Biochemist: The target is a bacterial cytochrome c: MRPRSMTLFAVFAAAATGSRLGAQAADAKANYDENCRKCHGVRGTPPKTMKEKFPKIATFDAKFLETHSVDSMVKVLTKGKNDDMKSFKDKMSPAELKAVAEYVHELQKAKP

The starting minibinder is: MEELLARIAKILEGFSEEELYEMMERIEEEMDETMDMIEAAKSPEEKEELEKRNDMLMKIRFLMNDEVLKKQREKRAQ

All structures and binding effects discussed here are computed, not measured.

What happens with N65T+R76K?

Structural biologist: Binder Asn65 hydrogen-bonds to target Arg37, while Arg76 grazes target Ala30. Predicted affinity falls. The candidate cannot be placed reliably on the target, so losing that bond is only a possible cause.

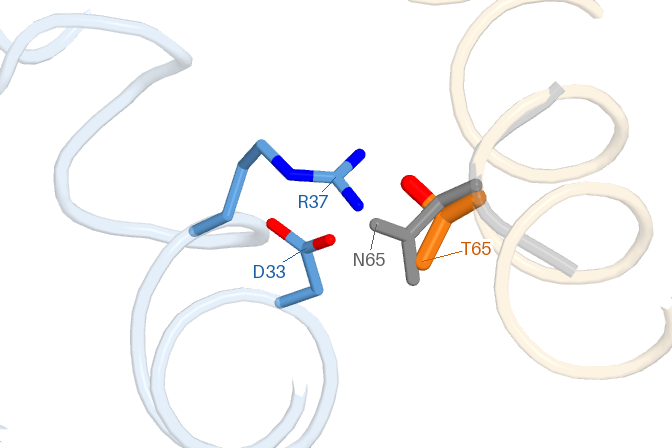
N65T overlaid on the earlier pose near target Asp33 and Arg37, with the old side chain gray, the new one orange and target residues blue. Only one of the repeated predictions is pictured each time, with dashes for its possible hydrogen bonds; only those that persist from model to model count as bonds in the text.

Biochemist: And N54D, where the binder's Asn54 hydrogen-bonds to target Thr49?

Structural biologist: It is far inferior by the score. There is no trustworthy pose to explain why, and the starting design remains the current lead.

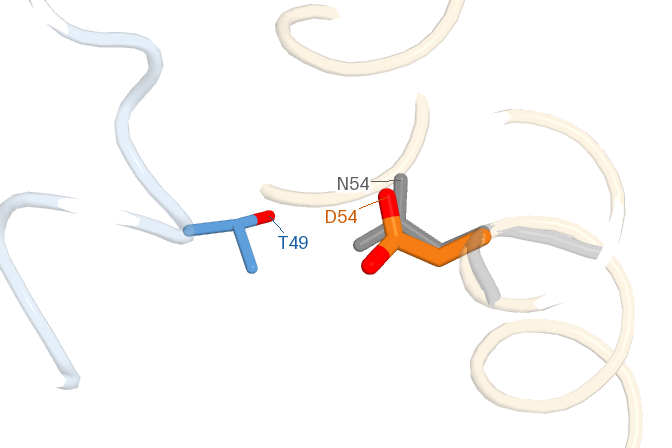
N54D overlaid on the earlier pose, beside target Thr49.

Biochemist: What does L69V do?

Structural biologist: Leu69, on the binder's third helix, rests against target Asp33 and Glu34. Predicted affinity rises, making this the current lead. Valine keeps both contacts, while binder Arg73 and Arg76 gain salt bridges to target Glu34 and Asp27, respectively. The shorter side chain may let the helix settle closer.

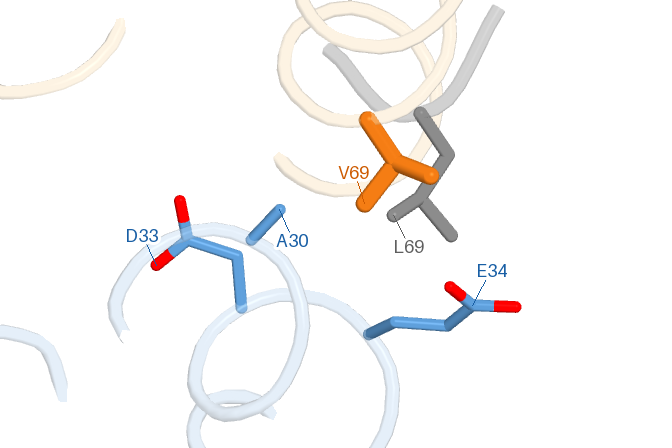
L69V with target Ala30, Asp33 and Glu34.

Biochemist: How about Y21D+R61Y?

Structural biologist: Tyr21, on the binder's second helix, touches target Lys29, Asp33 and Arg37. Binder Arg61 hydrogen-bonds to the backbone of target Arg37 and Lys38. Predicted affinity rises sharply, and both changes carry forward. Asp21 forms salt bridges with target Lys29 and Arg37, despite nearby Asp33, and Tyr61 lies against target Lys38. Adding an acid and removing a base probably suits this positive patch, though neither change can be credited alone.

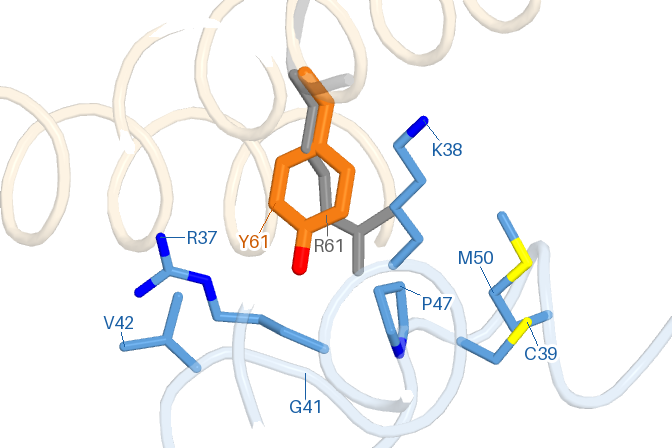
R61Y with target residues including Arg37, Lys38 and Pro47.

Biochemist: What comes of E17Q+M35S?

Structural biologist: Binder Glu17 pairs with target Lys29, and Met35 contacts target Lys48, Thr49 and Glu52. Predicted affinity holds about level, so the current lead stays. Gln17 loses the salt bridge, and Ser35 reaches only Lys48. Relief of the repulsion between Glu17 and target Asp33 may offset those losses.

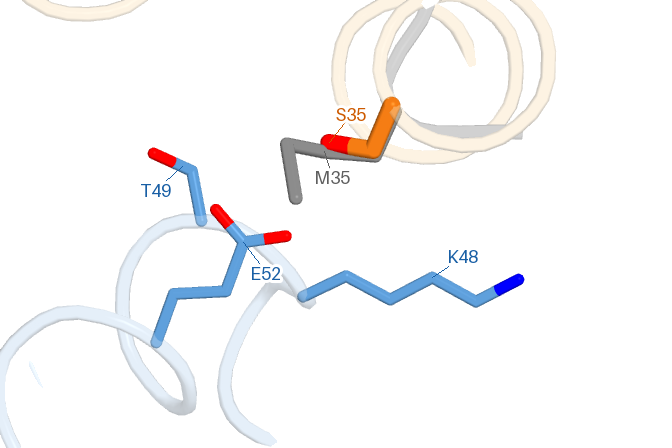
M35S with target Lys48, Thr49 and Glu52.

Biochemist: Binder Val69 sits against target Asp33 and Glu34. What about V69K?

Structural biologist: Predicted affinity falls steeply. Lysine touches both acids without forming a salt bridge and approaches target Lys38, whose like charge probably repels it.

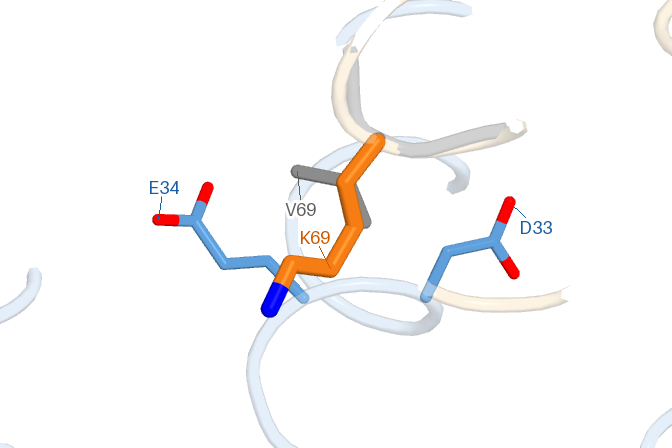
V69K with target Asp33 and Glu34.

Biochemist: And D32N, where the binder's Asp32 hydrogen-bonds to the backbone of target Lys48?

Structural biologist: The candidate is comparable by the score and is not kept. Asparagine makes the same bond, suggesting that the charge is dispensable.

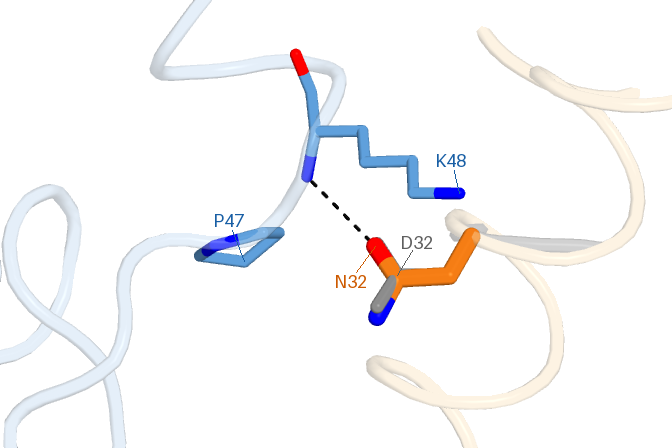
D32N with target Pro47 and Lys48.

Biochemist: How does M58L+Y61L+F62S+N65G fare?

Structural biologist: Binder Met58 touches target Met50 and Lys53. The other three surround target Lys38, with Asn65 also bonding to target Arg37 and the Asp33 backbone. This is far inferior by the score. Leu58 has no stable contact, and the rest merely brush Arg37. Stripping this helix face probably explains it, but the individual costs are unknown.

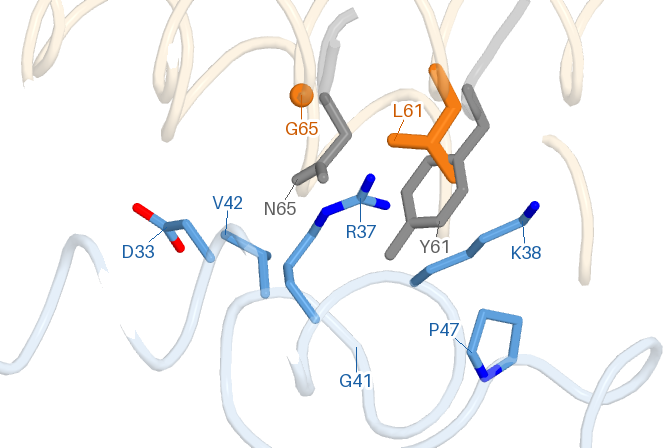
Y61L and N65G with target residues including Asp33, Arg37 and Lys38.

Biochemist: What about M1D+E46D+E48K+N54D?

Structural biologist: Of these binder residues, only Asn54 steadily contacts the target, at Thr49. The candidate is superior by the score and becomes the current lead. Asp54 keeps the hydrogen bond and adds packing against Thr49, while the others stay off the interface. Since N54D alone fares so poorly in the starting design, its effect may depend on the surrounding sequence. The contacts do not settle the cause.

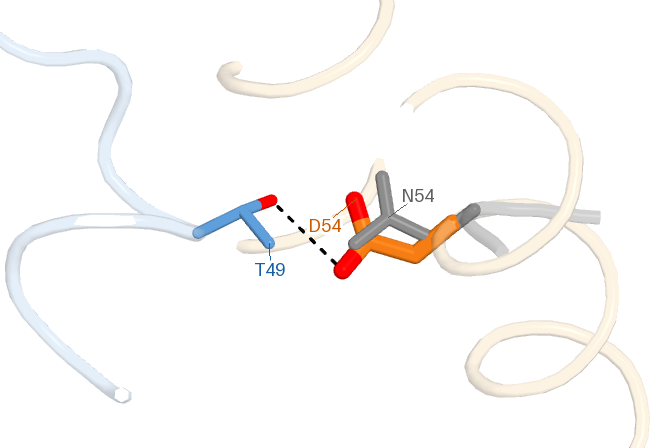
N54D with target Thr49.

Biochemist: And V69F, at the binder valine touching target Asp33 and Glu34?

Structural biologist: There is a large fall in predicted affinity. Phenylalanine contacts only Glu34, and binder Arg73 loses its salt bridge to that residue. The ring is probably too bulky.

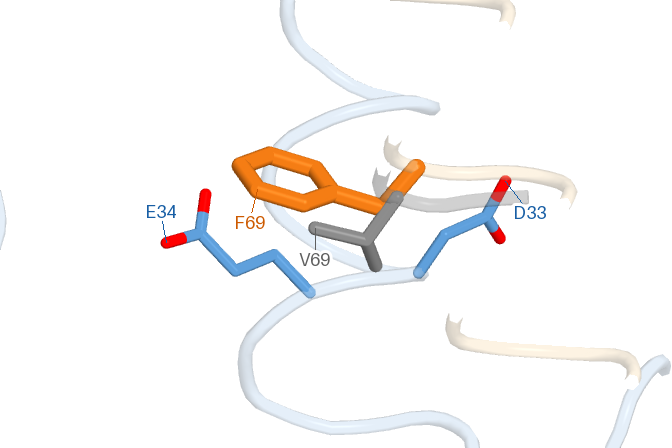
V69F with target Asp33 and Glu34.

Biochemist: What follows from D21Y+M24F+E25L+Q72H?

Structural biologist: Binder Asp21 pairs with target Lys29 and Arg37, and Glu25 with target Arg43. Met24 covers target Arg37 and Val42, while Gln72 hydrogen-bonds to target Asp33. Predicted affinity falls sharply. All the replacements still touch the target, but those salt bridges and the hydrogen bond vanish. Packing apparently cannot substitute for them.

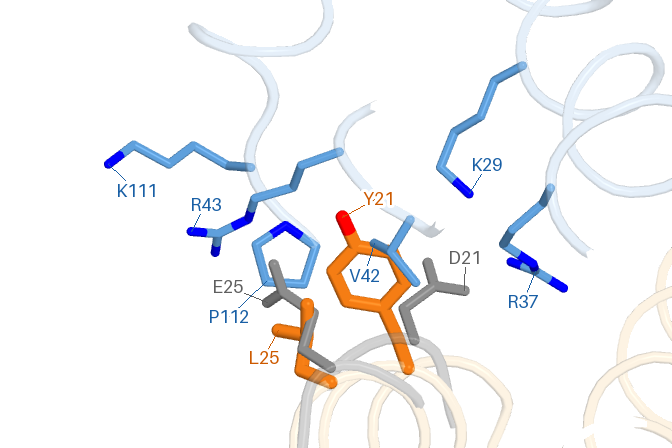
D21Y and E25L with target residues including Lys29, Arg37, Val42 and Arg43.

Biochemist: How about V69A+R76P?

Structural biologist: Binder Val69 meets target Asp33 and Glu34, while Arg76 skims target Ala30 and Glu34. The candidate is inferior by the score. Ala69 hardly reaches Glu34, and Pro76 makes no lasting contact. Alanine may be too small, and proline may disturb the helix end.

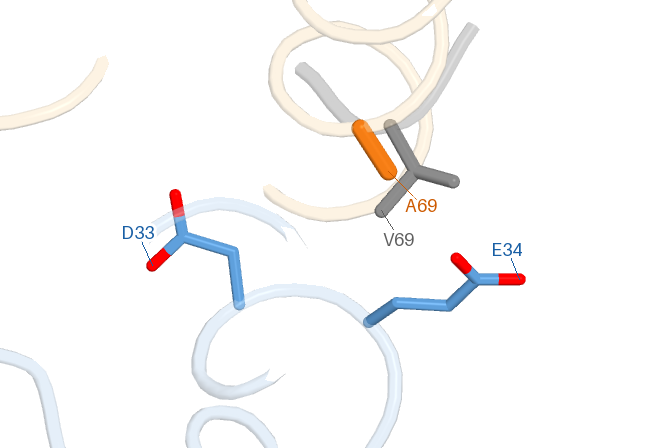
V69A with target Asp33 and Glu34.

Biochemist: What does M31S+M35N+F62E+R73Y do?

Structural biologist: Binder Met31 touches target Pro47, and Met35 the stretch just beyond it. Phe62 lies against target Lys38 and Met50, and Arg73 pairs with target Glu34. Predicted affinity falls. Ser31 and Asn35 hydrogen-bond to target Thr49, but Glu62 only grazes Lys38 and Tyr73 disengages. The new bonds seemingly fail to repay the lost packing and salt bridge.

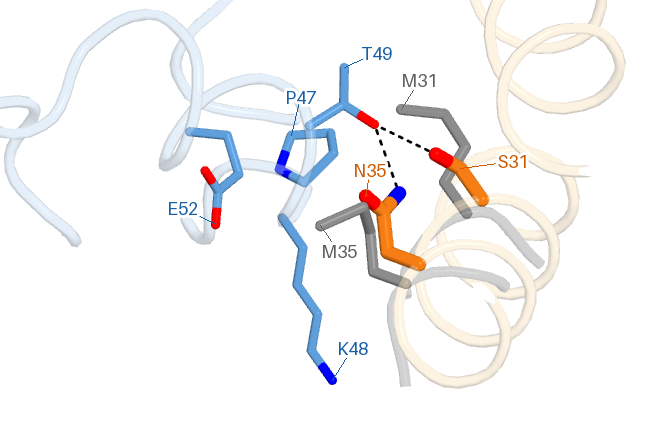
M35N and M31S with target Pro47, Lys48, Thr49 and Glu52.

Biochemist: And K47R+Y61W+N65D+R73K?

Structural biologist: Binder Lys47 is off the interface. Tyr61 touches target Lys38, Asn65 bonds to target Asp33 and Arg37, and Arg73 pairs with target Glu34. By the score, this is far inferior. Trp61 contacts target Arg37 and Lys38, and Asp65 forms salt bridges with both, but the Asp33 backbone bond and the Glu34 pairing disappear. Those losses may outweigh the gains.

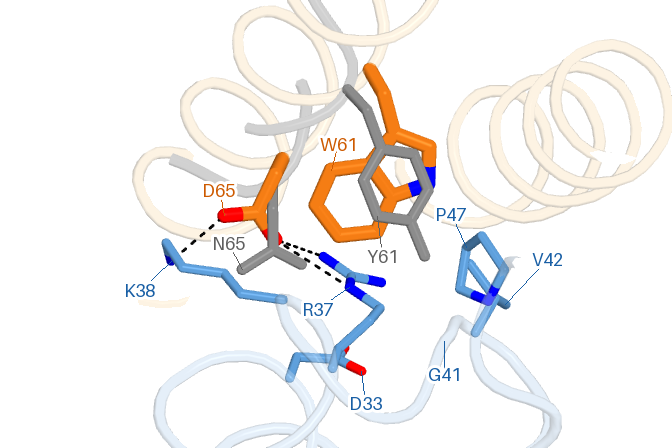
Y61W and N65D with target residues including Asp33, Arg37 and Lys38.

Biochemist: What about L4I+D32N?

Structural biologist: Binder Leu4 makes no stable target contact, and Asp32 bonds to the backbone of target Lys48. Predicted affinity is essentially unchanged, and the current lead stands. Ile4 stays off the interface, while Asn32 again preserves the bond.

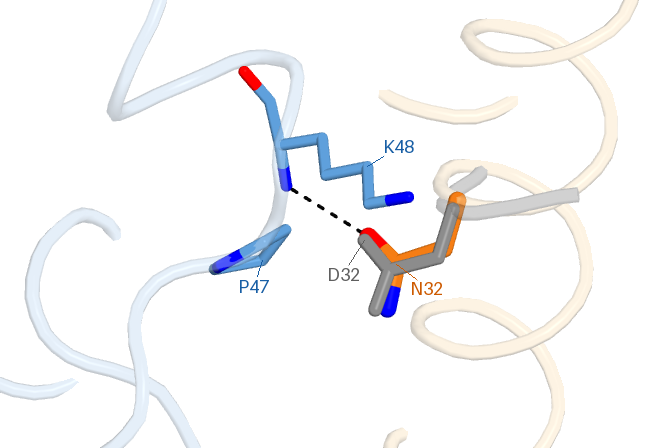
D32N beside target Pro47 and Lys48.

Biochemist: How does E28D+F62I+N65A+R73A turn out?

Structural biologist: Binder Glu28 hydrogen-bonds to the backbone of target Val42, while the others engage target Asp33, Glu34, Arg37, Lys38 and Met50. Predicted affinity falls a long way, and no dependable pose emerges. Shortening several polar side chains together plausibly removes important anchors.

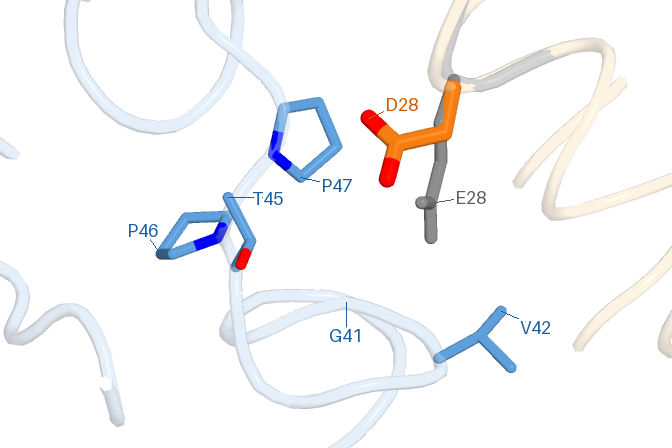
E28D with target residues including Gly41, Val42 and Pro47.

Biochemist: And V69P, where the binder meets target Asp33 and Glu34?

Structural biologist: It is far inferior by the score. Proline keeps both contacts, but binder Glu17 loses its bridge to target Lys29, and Asp54 lets go of target Thr49. Lacking a backbone NH, proline may distort the helix and shift distant contacts.

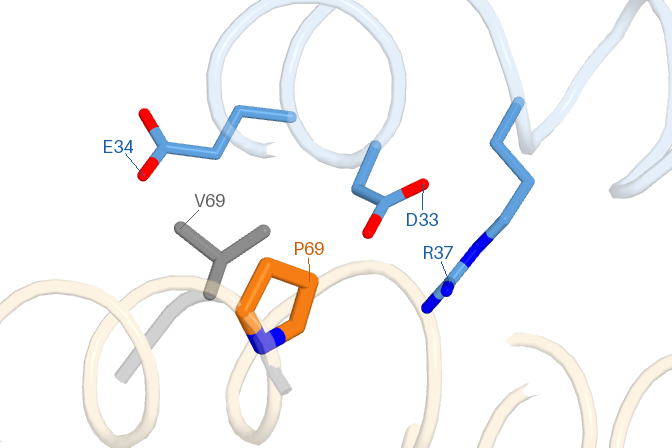
V69P with target Asp33, Glu34 and Arg37.

Biochemist: Binder Asn65 bonds to target Arg37 and the Asp33 backbone. What does N65E do?

Structural biologist: Predicted affinity falls heavily. Glutamate gains a salt bridge to Arg37 but loses the backbone bond. Like aspartate, it cannot donate a hydrogen bond to a carbonyl, which suggests that asparagine's amide matters more here than charge.

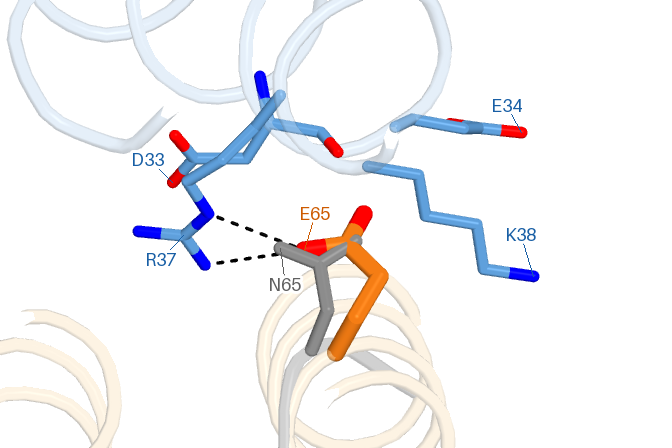
N65E with target Asp33, Glu34, Arg37 and Lys38.

Biochemist: What about M24L+I27Q+D32N+R73K?

Structural biologist: Binder Met24 covers target Arg37 and Val42, Ile27 is off the interface, Asp32 bonds to target Lys48, and Arg73 pairs with target Glu34. The candidate roughly ties by the score and is not adopted. Leu24 makes lighter contact and Gln27 stays clear, while Asn32 and Lys73 preserve the polar links, which may be enough.

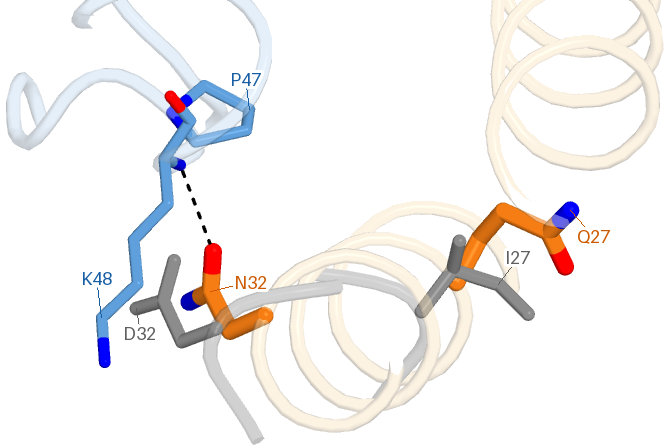
D32N and I27Q with target Pro47 and Lys48.

Biochemist: Which design is best overall?

Structural biologist: The one carrying M1D+Y21D+E46D+E48K+N54D+R61Y+L69V, which is far superior to the start by the score and has a confidently predicted interface. Its sequence is: DEELLARIAKILEGFSEEELDEMMERIEEEMDETMDMIEAAKSPEDKKELEKRDDMLMKIYFLMNDEVVKKQREKRAQ

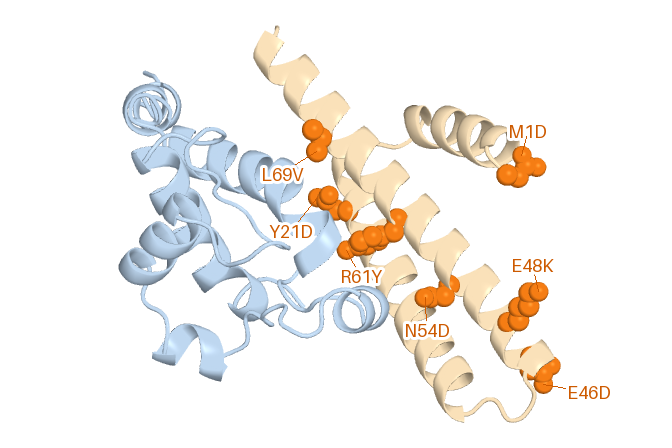
The final complex, with the target pale blue, the binder pale orange and side chains that differ from the start as orange spheres.

Biochemist: What does this target want from a binder?

Structural biologist: On the binder's second helix, the predictions favor acids facing the target's bases: Asp21 toward target Lys29 and Arg37, and Glu25 toward target Arg43. Binder Glu28 and either aspartate or asparagine at position 32 bond to the target's backbone.

On the third helix, they favor Tyr61 and Phe62 around target Lys38, Met58 against target Met50, and a base at position 73 for target Glu34, although that evidence comes from combined changes. The clearest preferences are an asparagine amide at binder position 65 and a compact valine at 69. They argue against acids at 65, against lysine, phenylalanine or proline at 69, and against trading the second helix's salt bridges for hydrophobic packing.